A nanobody against large ribosomal subunit protein uL14c

A surface that mixes aliphatic and charged side chains asks a binder to cover hydrocarbon without stranding charges away from water. The site considered here, on large ribosomal subunit protein uL14c, is such a surface: strands bearing valine and isoleucine lie among basic and acidic residues. All structures and binding outcomes below are computational predictions, not measurements.

Target: MIQPQTRLNVADNSGARELMCIRIIGASNRRYAHIGDIIVAVIKEALPSTSLERSEVVRAVIVRTCKELKCDDGIIIRYDDNAAVVIDQEGNPKGTRVFGAIAHELRELSFTKIVSLAPEVL

Starting nanobody: QWQLVESGGGLVQAGGSLRLSCTASGFKTSRYDMGWYRQTAGNEREWVAFILNDGGSTYADSVKGRFTISRDNAKNTVYLQMNSLKPEDTAVYYCATILHSNYFPNSWGQGTPVTVSS

Here is the predicted structure of the unmutated complex.
């Protein structure tokens, strides 16, 4: 379950390595974020000499979750981690590459730029 | 050129109030997520409060209920109203944009020092 205080891996080459969720965008009463949701997060680890620094606040979109997902065909998918991609305020990825598999639902949610950067979409 | 200028810092006694201002030039603050950070000597910068471009605001637990972030679009200015100040609030306060696009870097202001005496 992804909620405020949850740590997430960064699944891109933006320079951020680890995030902590501080707010879920879109619903004031929502307790949990799902794949395709946008969060506001603080950077907990970042590569040196990149444009993103530890303690900075960013927007990110959830691309993987450890929570089991039931797909339309009845198949259950669970990822190995909770992961997010750093985005700008228009939804464009900050990085140029996405690492690991990401959920197919992101295409339907109009994150086509992120999907185009991913090596595998499930 | 994008610039942020913080003002309103100073010396205040515990329990007092200050209002910090962050005036932007070169861009409209209403289009971007804006926020305040603070930093004490020898410590990492910490986020304090943010106002999203849709008007939603978020506060660190340590300031919730005492600080209020707001935006005046006509003045292109973001404010941090700080009430019930404590000595722990002593820091240099920075205004910044959250990452807004791949076309320009995050912007930070120069900082405005706040000292809260006991």
């Amino acid at each position: 379950m992804i909620q405020p205080q949850t740590r997430l891996n960064v699944a891109d080459n933006s320079g951020a390595r680890e995030l902590m969720c501080i707010r879920i965008i879109g619903a004031s009463n929502r307790r949990y974020a799902h794949i395709g949701d946008i969060i506001v997060a603080v950077i907990k680890e970042a590569l040196p000499s990149t444009s993103l620094e530890r303690s900075e606040v960013v927007r990110a979109v959830i691309v993987r979750t450890c929570k089991e997902l039931k797909c339309d065909d009845g198949i259950i998918i669970r990822y190995d981690d909770n992961a997010a991609v750093v985005i700008d305020q228009e939804g464009n990825p900050k990085g140029t590459r996405v690492f690991g598999a990401i959920a197919h639902e992101l295409r339907e949610l109009s994150f086509t730029k992120i999907v185009s950067l991913a090596p595998e979409v499930l | 050129q994008w610039q942020l200028v913080e003002s309103g810092g100073g010396l205040v006694q515990a329990g007092g109030s200050l209002r910090l201002s962050c005036t932007a030039s070169g861009f409209k603050t209403s289009r971007y997520d804006m926020g305040w950070y603070r930093q004490t000597a020898g410590n990492e910068r910490e986020w304090v409060a943010f106002i999203l471009n849709d008007g939603g605001s978020t506060y660190a637990d340590s300031v919730k209920g005492r600080f209020t972030i707001s935006r005046d679009n006509a003045k292109n200015t973001v404010y941090l109203q700080m009430n019930s100040l404590k000595p722990e609030d002593t820091a240099v306060y920075y205004c910044a944009t959250i990452l807004h696009s791949n076309y320009f870097p995050n912007s930070w202001g120069q900082g405005t020092p706040v000292t809260v005496s006991s």

Numbering runs sequentially along each chain and follows no antibody scheme. The nanobody uses its framework as well as its CDR loops: Trp47 covers target Ile22, Val42 and Val57, Tyr37 hydrogen-bonds to the backbone of target Val57, and Glu44 pairs with target Arg54. Each mutant is made from, and compared with, the best nanobody so far, called the template.

Gly56→Asp, in CDR2, scores level with the template. Where glycine only grazes target Arg23, aspartate lies against it and forms a salt bridge, but binder Leu52 loses its contact with that arginine. The gain and loss may cancel, and glycine stays.

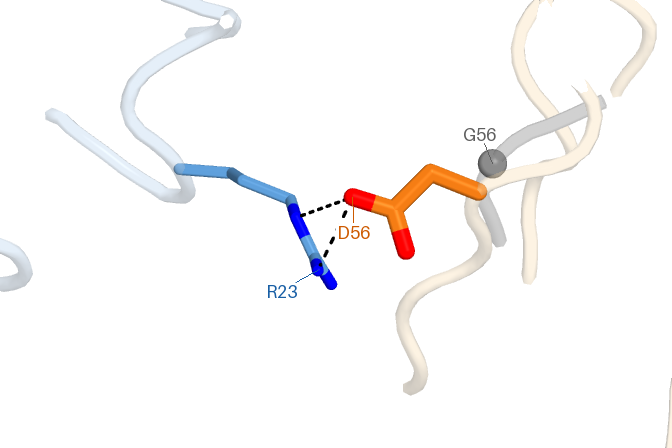
Gly56→Asp beside target Arg23, with the old residue gray, the new one orange and target residues blue. Each close-up shows one of several predicted models, with close polar atoms joined by dashes; only those that persist from model to model count as bonds in the text.

Asp33→Thr, in CDR1, ranks far lower and is rejected. The aspartate forms a salt bridge with target Arg59, rests against target Gln89 and hydrogen-bonds to it through the backbone. Threonine cannot supply the charge, a plausible reason why the mutant has no reliably predicted binding mode.

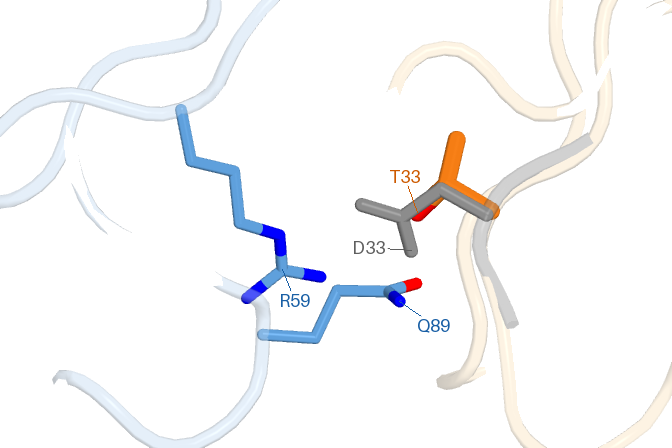
Asp33→Thr overlaid on the template's pose, with target Arg59 and Gln89.

His100→Gly, in CDR3, leaves the ranking essentially unchanged. The histidine only brushes target Asp88, Gln89 and Glu90. Glycine makes no lasting contact, while binder Asp33 gains a hydrogen bond to target Gln89. The imidazole appears to contribute little, though the template retains it.

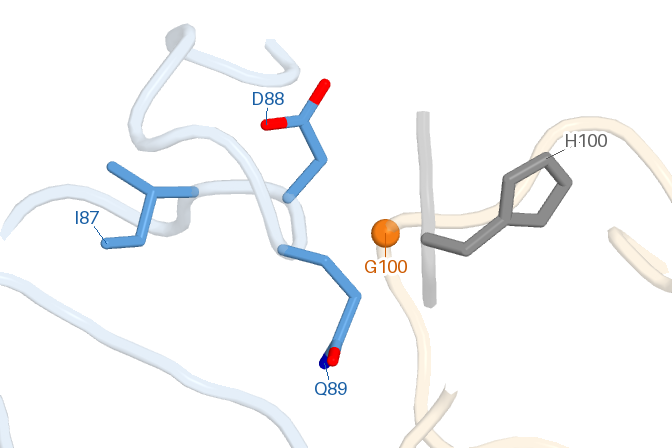
His100→Gly with target Ile87, Asp88 and Gln89.

Asn106→Tyr, also in CDR3, scores far below the template and is dropped. The asparagine has no consistent partner on the target, yet the mutant cannot be placed with confidence. The contacts do not explain this result.

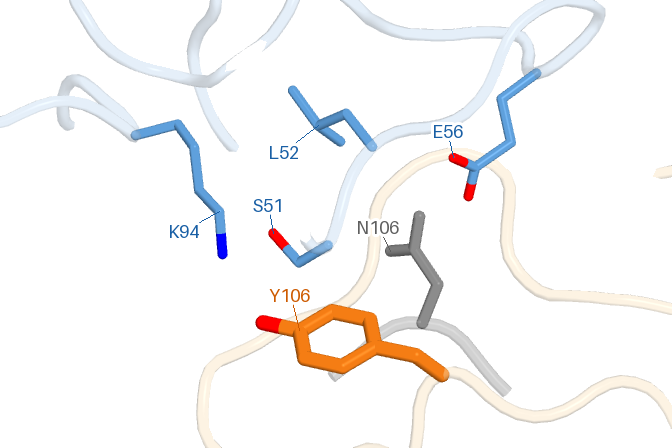
Asn106→Tyr overlaid on the template's pose, with target Ser51, Leu52, Glu56 and Lys94.

Leu99→Phe, in CDR3, is expected neither to help nor to hurt. Leucine lies against target Lys94, and the larger ring also reaches target Val86, Ile87 and Asp88. The wider contact brings no evident advantage, so leucine remains.

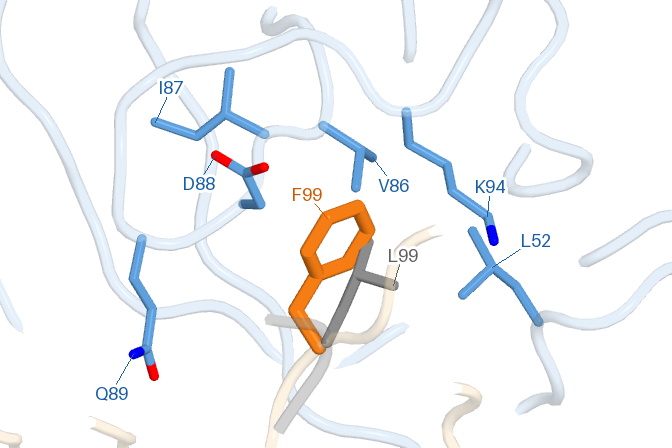
Leu99→Phe among target Leu52, Val86, Ile87, Asp88, Gln89 and Lys94.

The CDR2 mutant Ser57→Gly ranks alongside the template. A backbone hydrogen bond to target Arg23 gives way to a glancing contact, and binder Tyr32 no longer rests on target Gln89. Neither interaction seems decisive here. The template is unchanged.

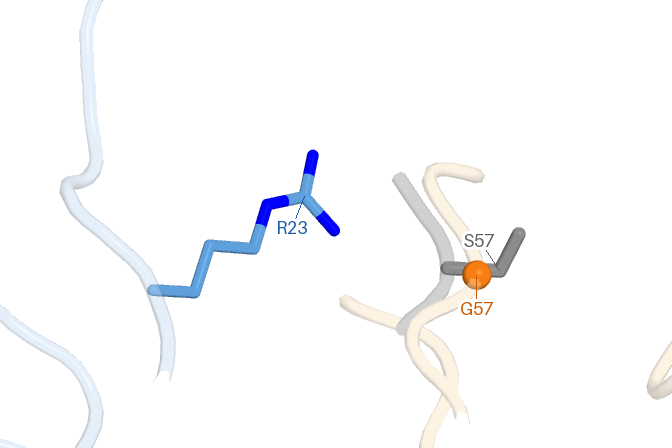
Ser57→Gly beside target Arg23.

Asp33→Asn is far inferior by the score and is set aside. Asparagine nearly matches aspartate in size and shape, but its neutral amide cannot form the salt bridge to target Arg59, and the modelled complex becomes uncertain. So conservative a substitution points to charge as the property that matters.

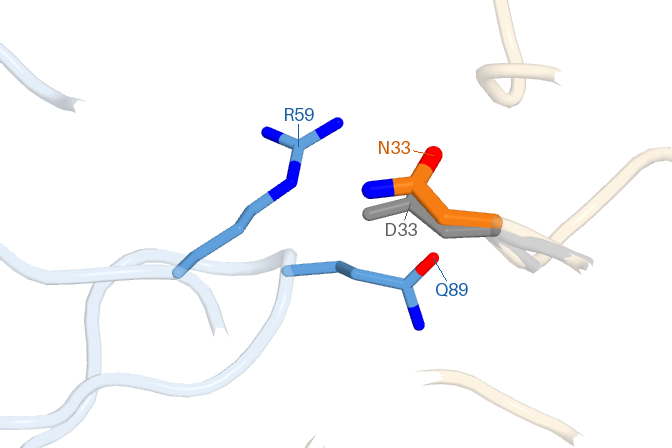
Asp33→Asn overlaid on the template's pose, with target Arg59 and Gln89.

Thr58→Tyr, in CDR2, ranks lower and is not kept. Threonine hydrogen-bonds to target Arg23, whereas the mutant has no dependable placement from which to read contacts. The aromatic ring may be too bulky for this position.

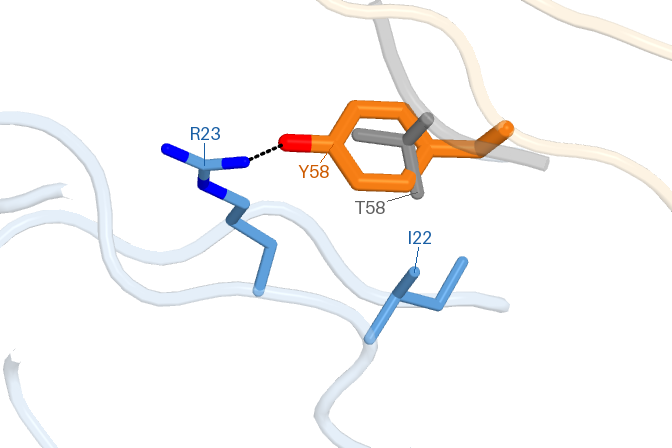
Thr58→Tyr with target Ile22 and Arg23.

With Asn53→Gly, in CDR2, the nanobody scores about as before. The amide's hydrogen bond to target Arg59 disappears, and glycine offers nothing in its place. That bond seems dispensable, perhaps because binder Asp33 already pairs with the arginine. Asparagine stays in the template.

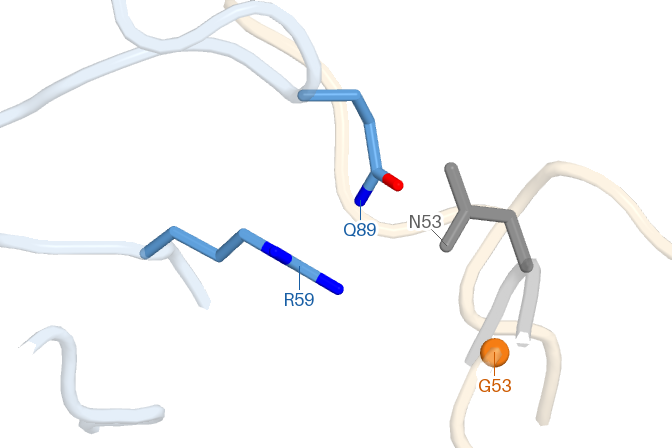
Asn53→Gly with target Arg59 and Gln89.

Asp33→Ser scores far below the template and is discarded. A small hydroxyl replaces the carboxylate that pairs with target Arg59, and no convincing complex emerges. Since serine is unbranched, threonine's branching is unlikely to be the whole cause of its earlier result.

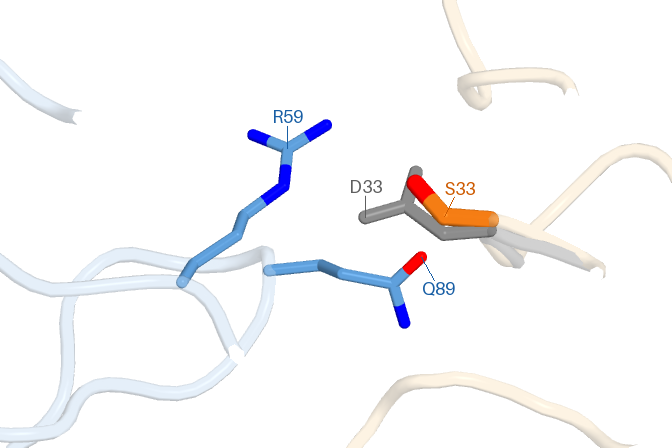
Asp33→Ser overlaid on the template's pose, with target Arg59 and Gln89.

Asp33→Trp is expected to hurt severely, so aspartate is retained. A large neutral indole replaces a compact anion beside target Arg59 and Gln89, leaving the binding geometry in doubt. Crowding may contribute, but loss of charge is common to every replacement tried here.

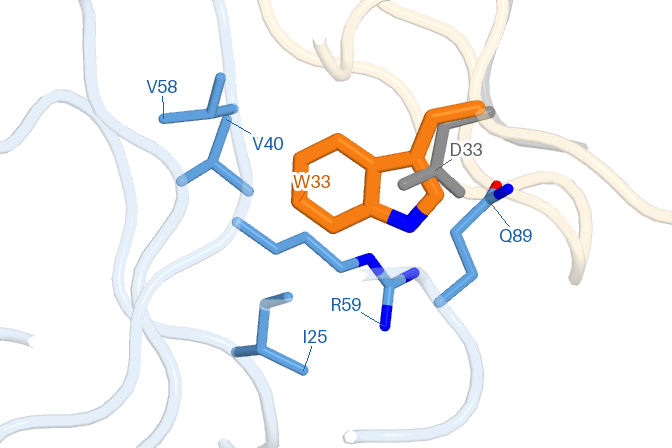
Asp33→Trp overlaid on the template's pose, with target Ile25, Val40, Val58, Arg59 and Gln89.

Thr58→Gly ranks higher, and this mutant becomes the template. The hydrogen bond to target Arg23 dwindles to a faint contact, and binder Leu52 also parts from that arginine. Elsewhere, framework Arg45 gains a salt bridge with target Glu53. Taken with the tyrosine mutant, this suggests that less bulk at position 58 lets the nanobody settle more favorably, even at the cost of a hydrogen bond.

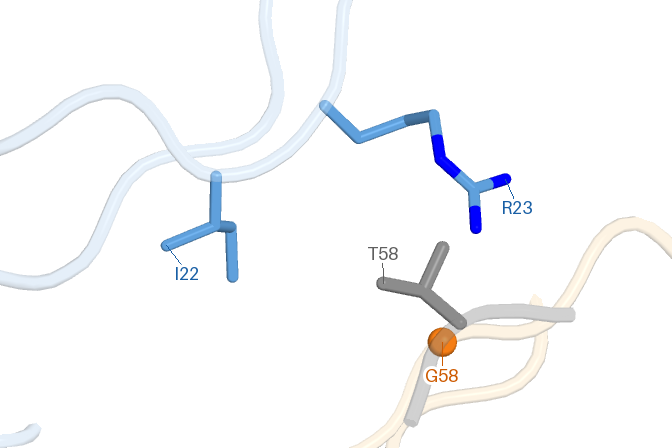
Thr58→Gly with target Ile22 and Arg23.

Leu99→Val is inferior by the score and is not adopted. In the present template, leucine touches target Val58, Asp88 and Lys94, but valine keeps only Asp88. One carbon shorter, it probably lacks the reach to span this patch.

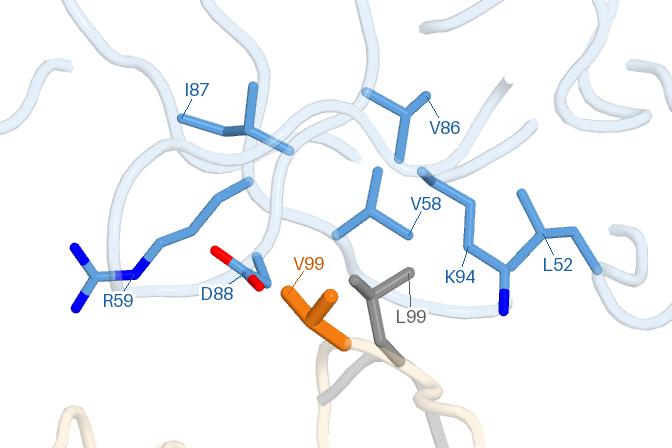
Leu99→Val among target Leu52, Val58, Arg59, Val86, Ile87, Asp88 and Lys94.

Leu99→Phe, now made in the Gly58 background, scores below the template. The ring keeps leucine's partners and adds target Leu52, Val86 and Ile87. Binder Asp33 gains contact with target Gln89, while binder Leu52 loses target Val40. Accommodating the ring may shift packing elsewhere, at a cost that depends on the background, since the same substitution is neutral in the starting nanobody. Leucine is kept.

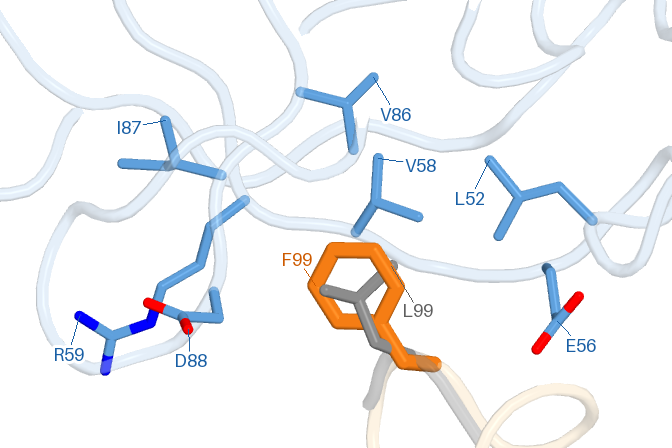
Leu99→Phe among target Leu52, Glu56, Val58, Arg59, Val86, Ile87 and Asp88.

Ile98→Gln, in CDR3, ranks lower and is rejected. Isoleucine lies against target Val57 and Val58, and glutamine trades this packing for a hydrogen bond to the Val57 backbone. Binder Leu99 also loses target Lys94, although binder Asp33 gains contact with target Gln89 and binder Asn53 bonds to target Arg59. The new interactions apparently do not repay the loss of nonpolar cover.

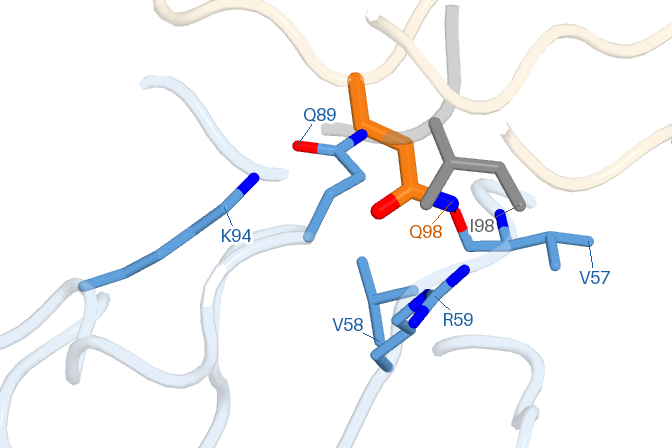
Ile98→Gln with target Val57, Val58, Arg59, Gln89 and Lys94.

Asp33→Thr, repeated in the Gly58 background, scores far below the template and is dropped. Aspartate here still provides the salt bridge to target Arg59 and the backbone hydrogen bond to target Gln89, and without it no trustworthy arrangement is predicted. The need for the charge appears to persist.

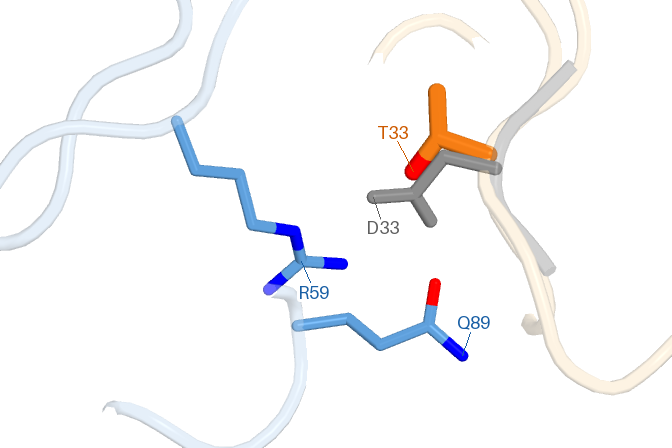
Asp33→Thr overlaid on the Gly58 template's pose, with target Arg59 and Gln89.

Ile98→Met is superior by the score and joins Gly58 in the template. Methionine covers target Val57 and Val58, as isoleucine does. Binder Asn53 gains a hydrogen bond to target Arg59 and binder Asn102 meets target Lys94, while binder Asp33 loses its backbone bond to target Gln89. Flexible like glutamine but nonpolar like isoleucine, methionine may preserve the packing while letting its neighbors adjust.

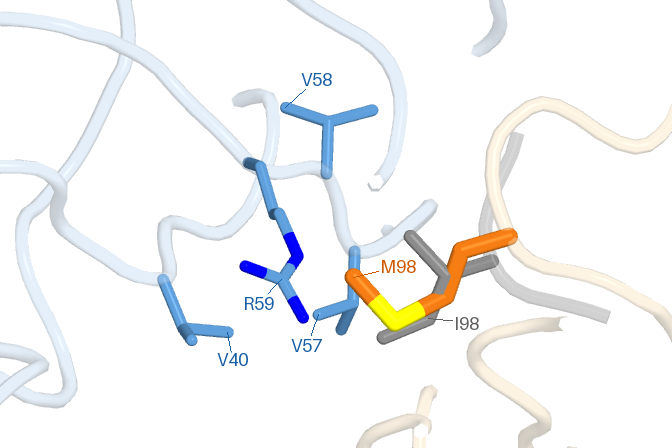
Ile98→Met with target Val40, Val57, Val58 and Arg59.

Ser101→Asn, in CDR3, scores above the template and is carried forward. Serine touches target Ser51 and hydrogen-bonds to both its side chain and its backbone. Asparagine keeps only the packing, and binder Leu99 loses contact with target Val58. These changes are all losses and leave the improvement unexplained.

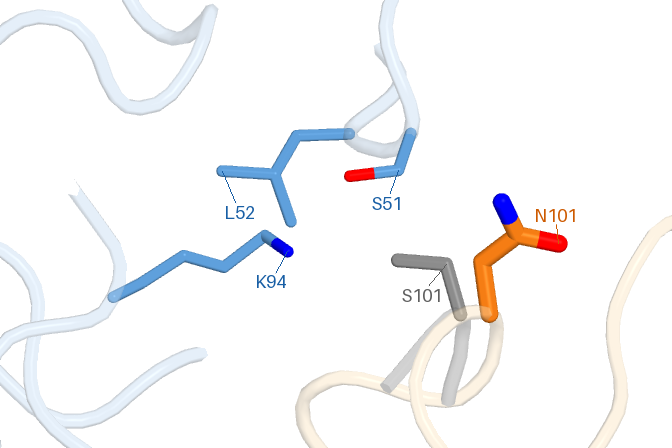
Ser101→Asn with target Ser51, Leu52 and Lys94.

The best design of the series is Thr58→Gly/Ile98→Met/Ser101→Asn. It ranks far higher than the starting nanobody, and its interface is predicted with confidence.

Final nanobody: QWQLVESGGGLVQAGGSLRLSCTASGFKTSRYDMGWYRQTAGNEREWVAFILNDGGSGYADSVKGRFTISRDNAKNTVYLQMNSLKPEDTAVYYCATMLHNNYFPNSWGQGTPVTVSS

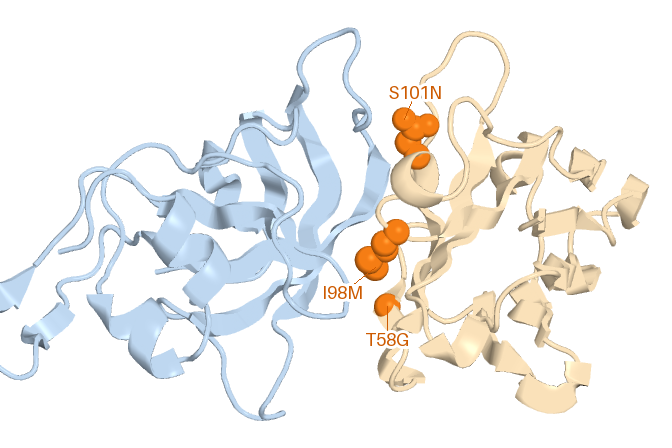
The whole final complex, with the target pale blue, the nanobody pale orange and the side chains that differ from the start as orange spheres.

The predictions favor a binder that covers this target's aliphatic strands and answers the surrounding charges. Binder Trp47, Phe50 and Leu52 together cover target Ile22, Ile25, Val40, Val42 and Val57, while Tyr37 and Trp108 rest against target Glu56. Framework Glu44 and Arg45 pair with target Arg54 and Glu53, respectively. None of these binder positions is tested by substitution. Among those that are, the clearest preference is for aspartate at 33, opposite target Arg59.

The predictions also favor a flexible nonpolar side chain at binder position 98, leucine's intermediate size at 99, glycine at 58 and asparagine at 101. They disfavor a neutral residue at 33, a polar amide at 98, a shorter side chain at 99, and tyrosine at 58 or 106. Added contacts alone are a poor guide: neither a salt bridge from position 56 nor a broader ring at 99 improves the predicted binding.